Q: How does an antibody hold a patch that is greasy in one part and charged in another? The target is the PilZ domain-containing protein from Methylophaga. Its site joins a loop rich in proline and other nonpolar residues to strands that carry both an acid and a base.
Target: MSQDYEEKRSFTRMRVETTVRFSVNRNSDITYEGLSRDLSATGLLMQADYAPPLGAELHLEMHTDNERLPPFVADGEVLRVEADPAESGKYLISVALNSTQ
Starting VH and VL, each numbered sequentially along its own chain: VH: EVQLQESGPSLVKPSQTLSLTCSVTGDISNSPFWSWIRKFPGNKLEYMGYILNDGDAFYHPSLKSRISITRDTSKNQYYLQLNSVTTEDTATYYCARLNSPYWGQGTSVTVSS VL: DIVLTQSPATLSVTPGDSVSLSCRASQSVDGSLHWYQQKSHESPRLLIKYVSTLESGIPSRFSGSGSGTDFTLSINSVETEDFGMYFCQQSTPSPITFGGGTKLEIK
What does the starting design do there?

A: It matches each part with different chemistry. VH F33 packs across target L54, G55, E77, V78 and L79, while VH L52 and P32 also cover L79 and VH L98 covers L54. Charges are paired: VH D56 with target R80, and VH R97 with target E77. VH N99 hydrogen-bonds to the backbone of L54. On the light chain, S32 packs on target P53, and Y50 on N25 and P53. All structures and binding effects discussed here are computed, not measured, so they are predictions and not experimental findings.

Q: Take VL P93L first, in the third light-chain loop. What does a leucine do there?

A: The predicted effect is strongly negative, so the starting design remains the current lead. P93 has no lasting contact with the target, and with L93 the model finds no binding pose it trusts. The contacts therefore do not explain the loss.

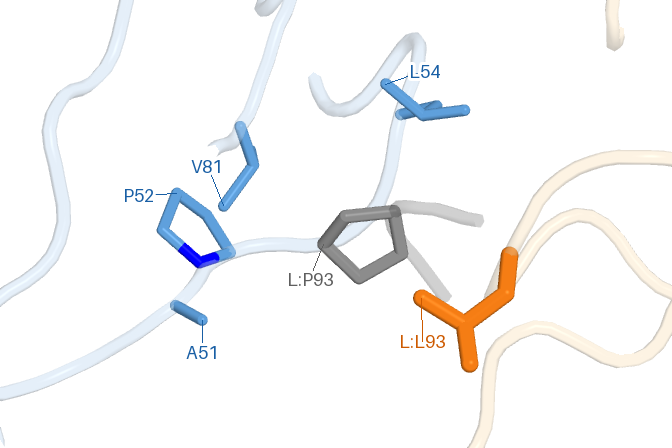
Close-up of VL P93L, with the old side chain in gray, the new one in orange and target residues A51, P52, L54 and V81 in blue. In every panel, a dashed line is a polar contact in that particular model; the discussion ignores those that don't recur across predictions.

Q: The next variant pairs VL Y50N with VL P93L. How does the pair fare?

A: It is predicted to impair binding severely, and neither substitution is kept. Y50 packs on target N25 and P53, but no reliable pose remains in which to see what N50 does. Asparagine is smaller and lacks the aromatic ring, which may cost packing on P53. Since P93L alone is also strongly unfavorable, the pair cannot show how much Y50N adds.

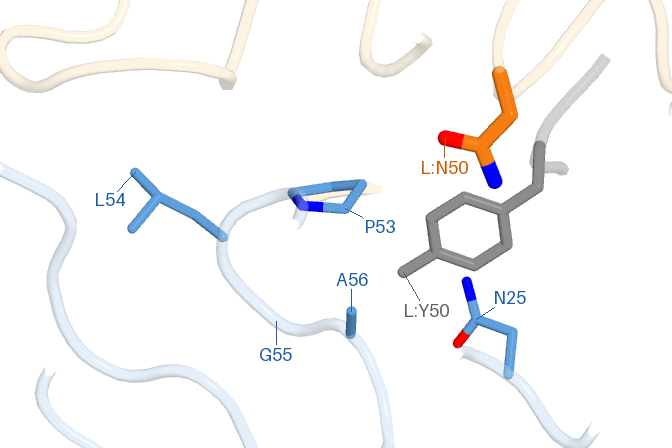
Close-up of VL Y50N, with target residues N25, P53, L54, G55 and A56.

Q: What about VH L98Y, in the third heavy-chain loop?

A: This variant is far inferior by the score, and L98 stays. The leucine packs on target L54, a nonpolar pairing. With Y98 the predicted pose loses its reliability, so no replacement contact can be read. A plausible reason is size: the tyrosine ring may be too bulky for the space the leucine fills.

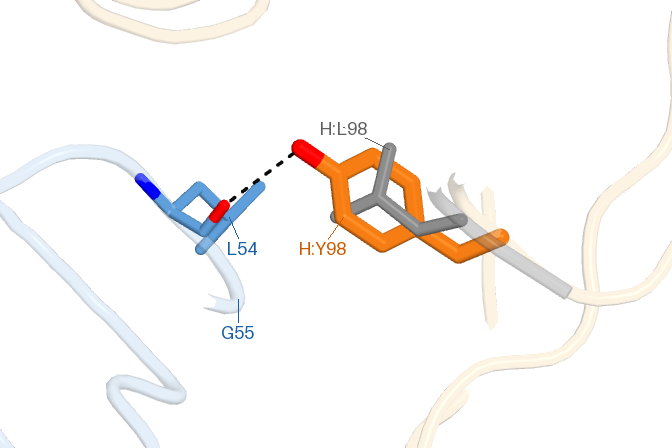
Close-up of VH L98Y, with target residues L54 and G55.

Q: VH P32H changes the first heavy-chain loop, where P32 packs on target L79. What follows?

A: The substitution is predicted to stabilize the complex, and P32H enters the current lead. H32 keeps the contact with L79 and adds E77 and A96, while the neighboring VH F33 gives up V78. Histidine's larger, polar ring may suit a spot where a nonpolar residue and an acid lie close together.

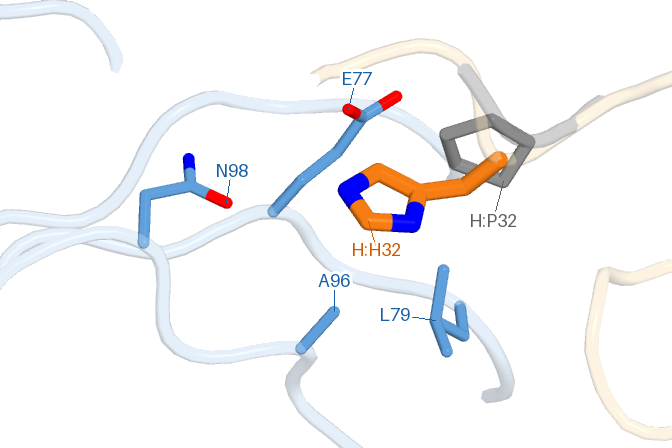
Close-up of VH P32H, with target residues E77, L79, A96 and N98.

Q: With H32 in place, consider VH N99Y.

A: Its predicted effect is negative, so N99 is retained. The contacts look richer at first: Y99 still hydrogen-bonds to the backbone of target L54 and also packs on L54 and G55, and VL T92 gains a hydrogen bond to the L54 backbone. But VH L98 loses its packing on L54. The bulkier Y99 may be crowding out that leucine, a trade that the prediction does not favor.

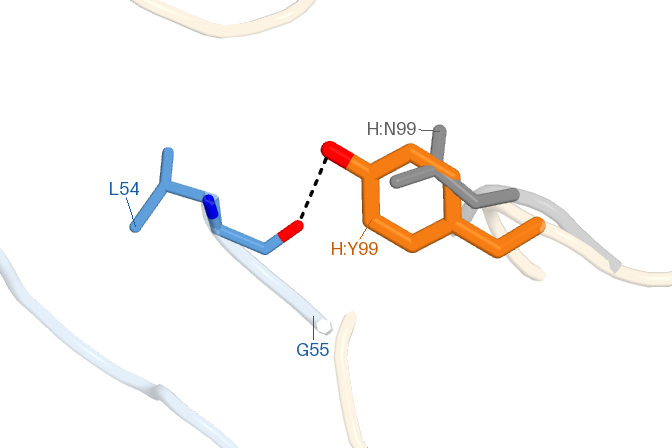
Close-up of VH N99Y, with target residues L54 and G55.

Q: Next come VH N30T and VH F33Y together, both in the first heavy-chain loop.

A: Together they are predicted to be very harmful, and the current lead is unchanged. N30 only grazes target E77 and N98, and T30 keeps just a marginal contact with E77. The larger change is at 33: F33 packs on L54, G55, E77 and L79, whereas Y33 keeps only E77 and L79. Tyrosine's added hydroxyl may sit poorly against nonpolar L54, though the pair does not isolate either substitution.

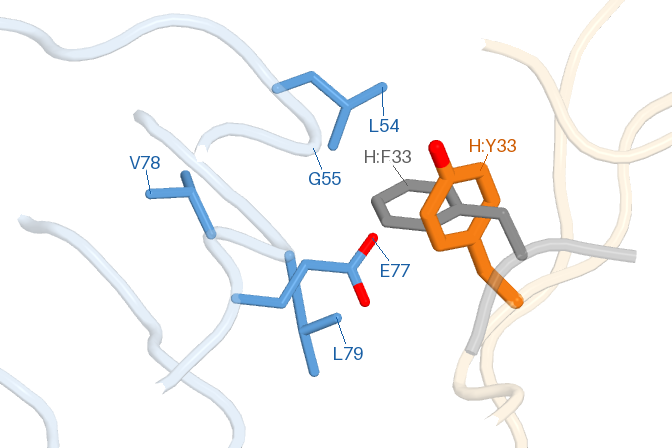
Close-up of VH F33Y, with target residues L54, G55, E77, V78 and L79.

Q: VH Y50D lies in the second heavy-chain loop. What becomes of it?

A: It is predicted to destabilize the complex badly, so Y50 stays. In the current lead this heavy-chain tyrosine packs on target L54. D50 leaves the model without a dependable pose. A small, negatively charged side chain is probably a poor substitute for an aromatic ring against a nonpolar leucine.

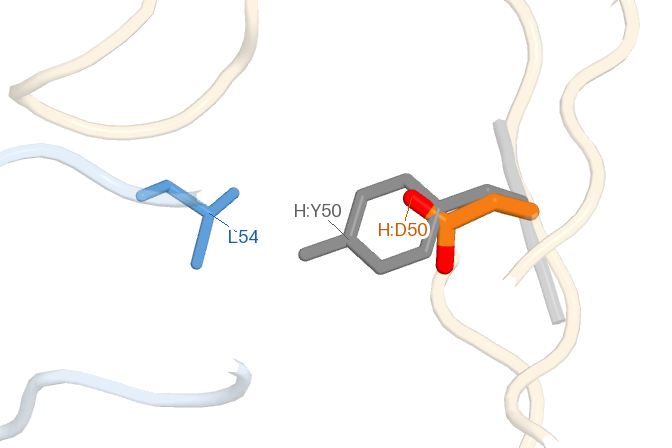
Close-up of VH Y50D, with the variant laid onto the earlier design's pose and target residue L54 drawn.

Q: Now VL S32A, which trims a hydroxyl from the first light-chain loop.

A: This variant is superior by the score, and S32A joins P32H in the current lead. Both S32 and A32 pack on target P53. Losing the hydroxyl may suit the nonpolar proline better. Yet other contacts disappear: VH F33 and VH Y50 no longer pack on L54, and VL Y50 loses a hydrogen bond to the backbone of G55. The contact list alone does not account for the gain.

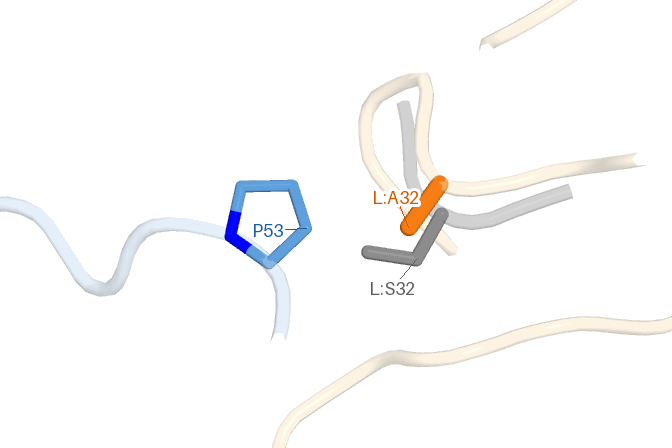
Close-up of VL S32A, with target residue P53.

Q: And VH S29D, which places an acid in the first heavy-chain loop?

A: The predicted effect is essentially neutral, and the substitution is not carried forward. Neither S29 nor D29 holds a lasting contact with the target. Around them, VH F33 regains L54 while VH H32 loses E77 and A96. Those shifts may roughly offset each other.

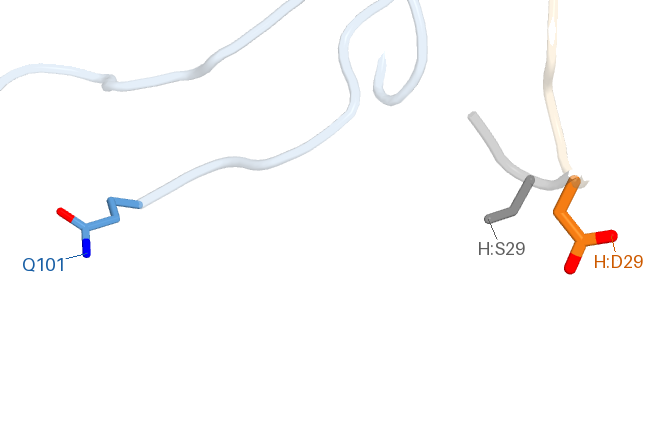
Close-up of VH S29D, with target residue Q101.

Q: VL T92A, in the third light-chain loop?

A: It is predicted to be harmless but no improvement, so T92 remains. Threonine and alanine alike make only marginal contact with target L54. With so little resting on either side chain, a small effect is unsurprising.

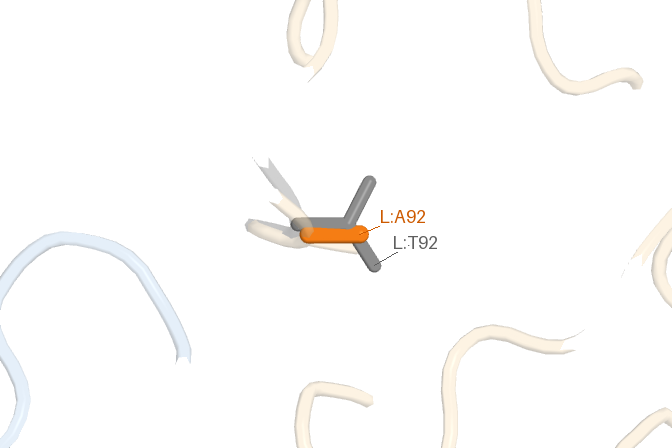
Close-up of VL T92A, with no target residue close enough to be drawn.

Q: Two substitutions come together next: VH H32N and VL P93R. What is their joint effect?

A: They are predicted to improve binding, and both enter the current lead. N32 contacts only L79, giving up E77 and A96. R93 is the busier newcomer: it hydrogen-bonds to the backbone of target A51 and P52 and packs on A51 and V81, where P93 packed on V81 alone. Arginine's long, polar side chain may be well suited to reaching exposed backbone.

Elsewhere, VH F33 regains L54, VL D30 packs on target Y50, and VL T92 forms a backbone-to-backbone hydrogen bond with L54. In exchange, VH L98 and N99 lose their L54 contacts, and VL Y50 loses P53. The gain belongs to the pair, not demonstrably to either member.

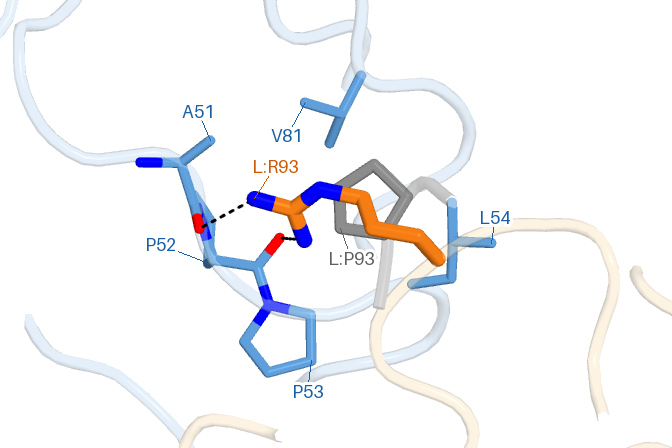
Close-up of VL P93R, with target residues A51, P52, P53, L54 and V81.

Q: Then what if the new arginine becomes tyrosine, VL R93Y?

A: The variant is far inferior by the score, so R93 stays. Y93 makes no lasting contact with the target, losing both the hydrogen bonds and the packing of R93. The backbone pairing between VL T92 and L54 also goes, although VH F33 gains V78 and VH L98 regains L54. Tyrosine lacks arginine's positive charge and flexible reach, which may matter here. The result favors arginine over tyrosine at 93, but does not show that arginine alone beats proline.

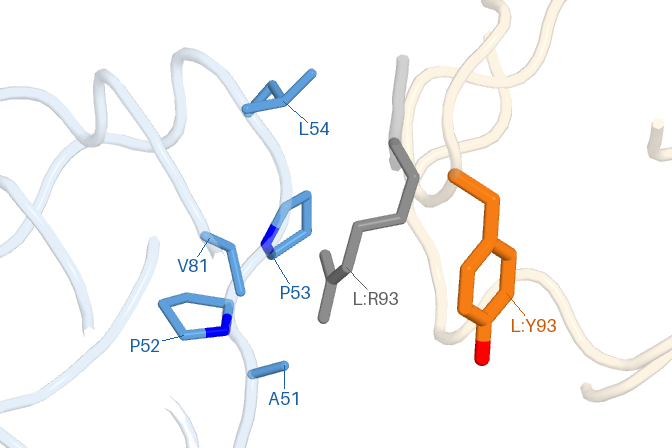
Close-up of VL R93Y, with target residues A51, P52, P53, L54 and V81.

Q: VL Y50W and VL T92R are introduced together. How do they do?

A: The predicted effect is positive, and both are carried forward. Y50 packs only on target N25 in the current lead; W50 covers N25, P53, G55 and A56. R92 hydrogen-bonds to the backbone of A51, replacing T92's backbone pairing with L54. Tryptophan's larger aromatic surface may explain the wider packing, but the benefit cannot be divided between the two substitutions.

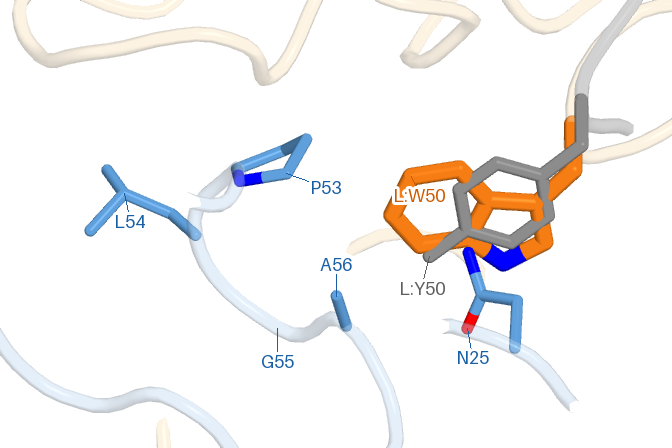
Close-up of VL Y50W, with target residues N25, P53, L54, G55 and A56.

Q: What happens with VH L52N and VL D30T, one on each chain?

A: The pair is predicted to be severely harmful, and neither is kept. VH L52 packs on target L79 and R80; VL D30 hydrogen-bonds to target Y50 and packs on Y50 and P53. The model gives no trustworthy pose for the variant, so both sets of contacts are in doubt. Asparagine is likely too polar to replace leucine against L79, but the damage cannot be assigned to one chain.

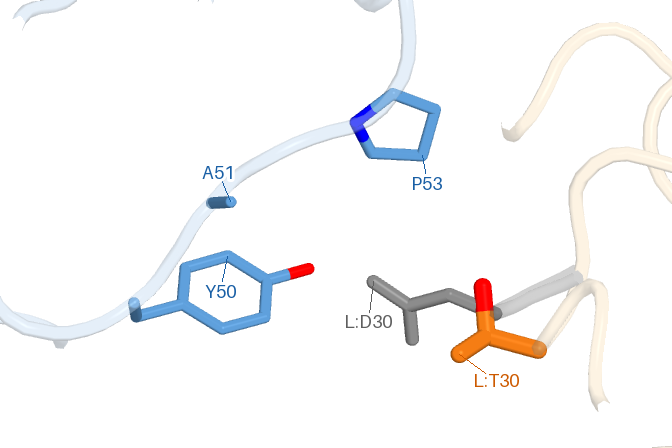
Close-up of VL D30T, with the variant laid onto the earlier design's pose and target residues Y50, A51 and P53 drawn.

Q: And VH N32L with VH F33L, two leucines side by side?

A: Together they are predicted to impair binding greatly, and the current lead stands. L32 packs on L79 just as N32 does. L33 keeps only L79, losing L54, G55 and E77, while VH N99 regains its hydrogen bond to the L54 backbone. Leucine lacks phenylalanine's broad aromatic surface, a likely handicap at 33, though the two changes are not separated.

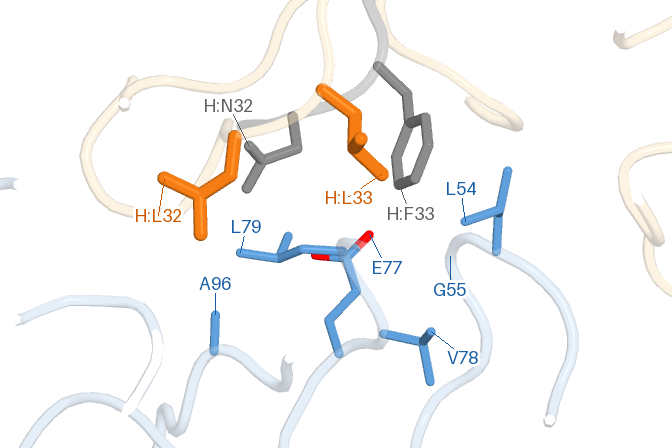
Close-up of VH N32L and F33L, with target residues L54, G55, E77, V78, L79 and A96.

Q: No variants remain. Which design is best?

A: The current lead, with VH P32N (reached through H32) and VL S32A, Y50W, T92R and P93R. It is predicted to be far superior to the starting design.
Final VH and VL: VH: EVQLQESGPSLVKPSQTLSLTCSVTGDISNSNFWSWIRKFPGNKLEYMGYILNDGDAFYHPSLKSRISITRDTSKNQYYLQLNSVTTEDTATYYCARLNSPYWGQGTSVTVSS VL: DIVLTQSPATLSVTPGDSVSLSCRASQSVDGALHWYQQKSHESPRLLIKWVSTLESGIPSRFSGSGSGTDFTLSINSVETEDFGMYFCQQSRRSPITFGGGTKLEIK

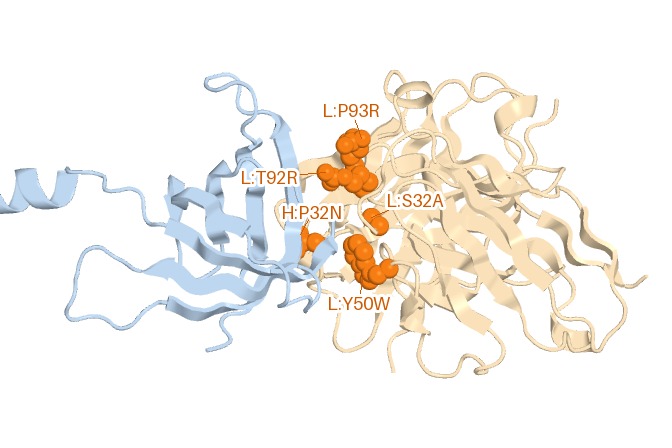
The whole final complex, with the target in pale blue, the binder in pale orange and the side chains that differ from the start as orange spheres.

Q: So what does this target want from a binder?

A: The predictions favor an aromatic, nonpolar side chain at VH 33, spanning L54 to L79; tyrosine and leucine there both appear in strongly unfavorable pairs. They also favor keeping VH L52 on L79 and R80, and avoiding an acid at VH 50 or a bulky ring at VH 98 or 99. VH 32 accepts a polar residue beside L79.

Charge pairing frames the strands: VH D54 and D56 with R80, and VH R97 with E77. None of these three was varied, so their importance is inferred from the contacts alone.

On the light chain, small, nonpolar A32 suits P53, and a broad aromatic at 50 appears to suit the loop. Arginines at 92 and 93 can hydrogen-bond to its backbone, but both arrived alongside other substitutions, as did W50, so their separate worth is unsettled. At 93, leucine and tyrosine are best avoided. D30, which contacts Y50 and P53, is worth keeping, though its only test came paired with a change at VH L52.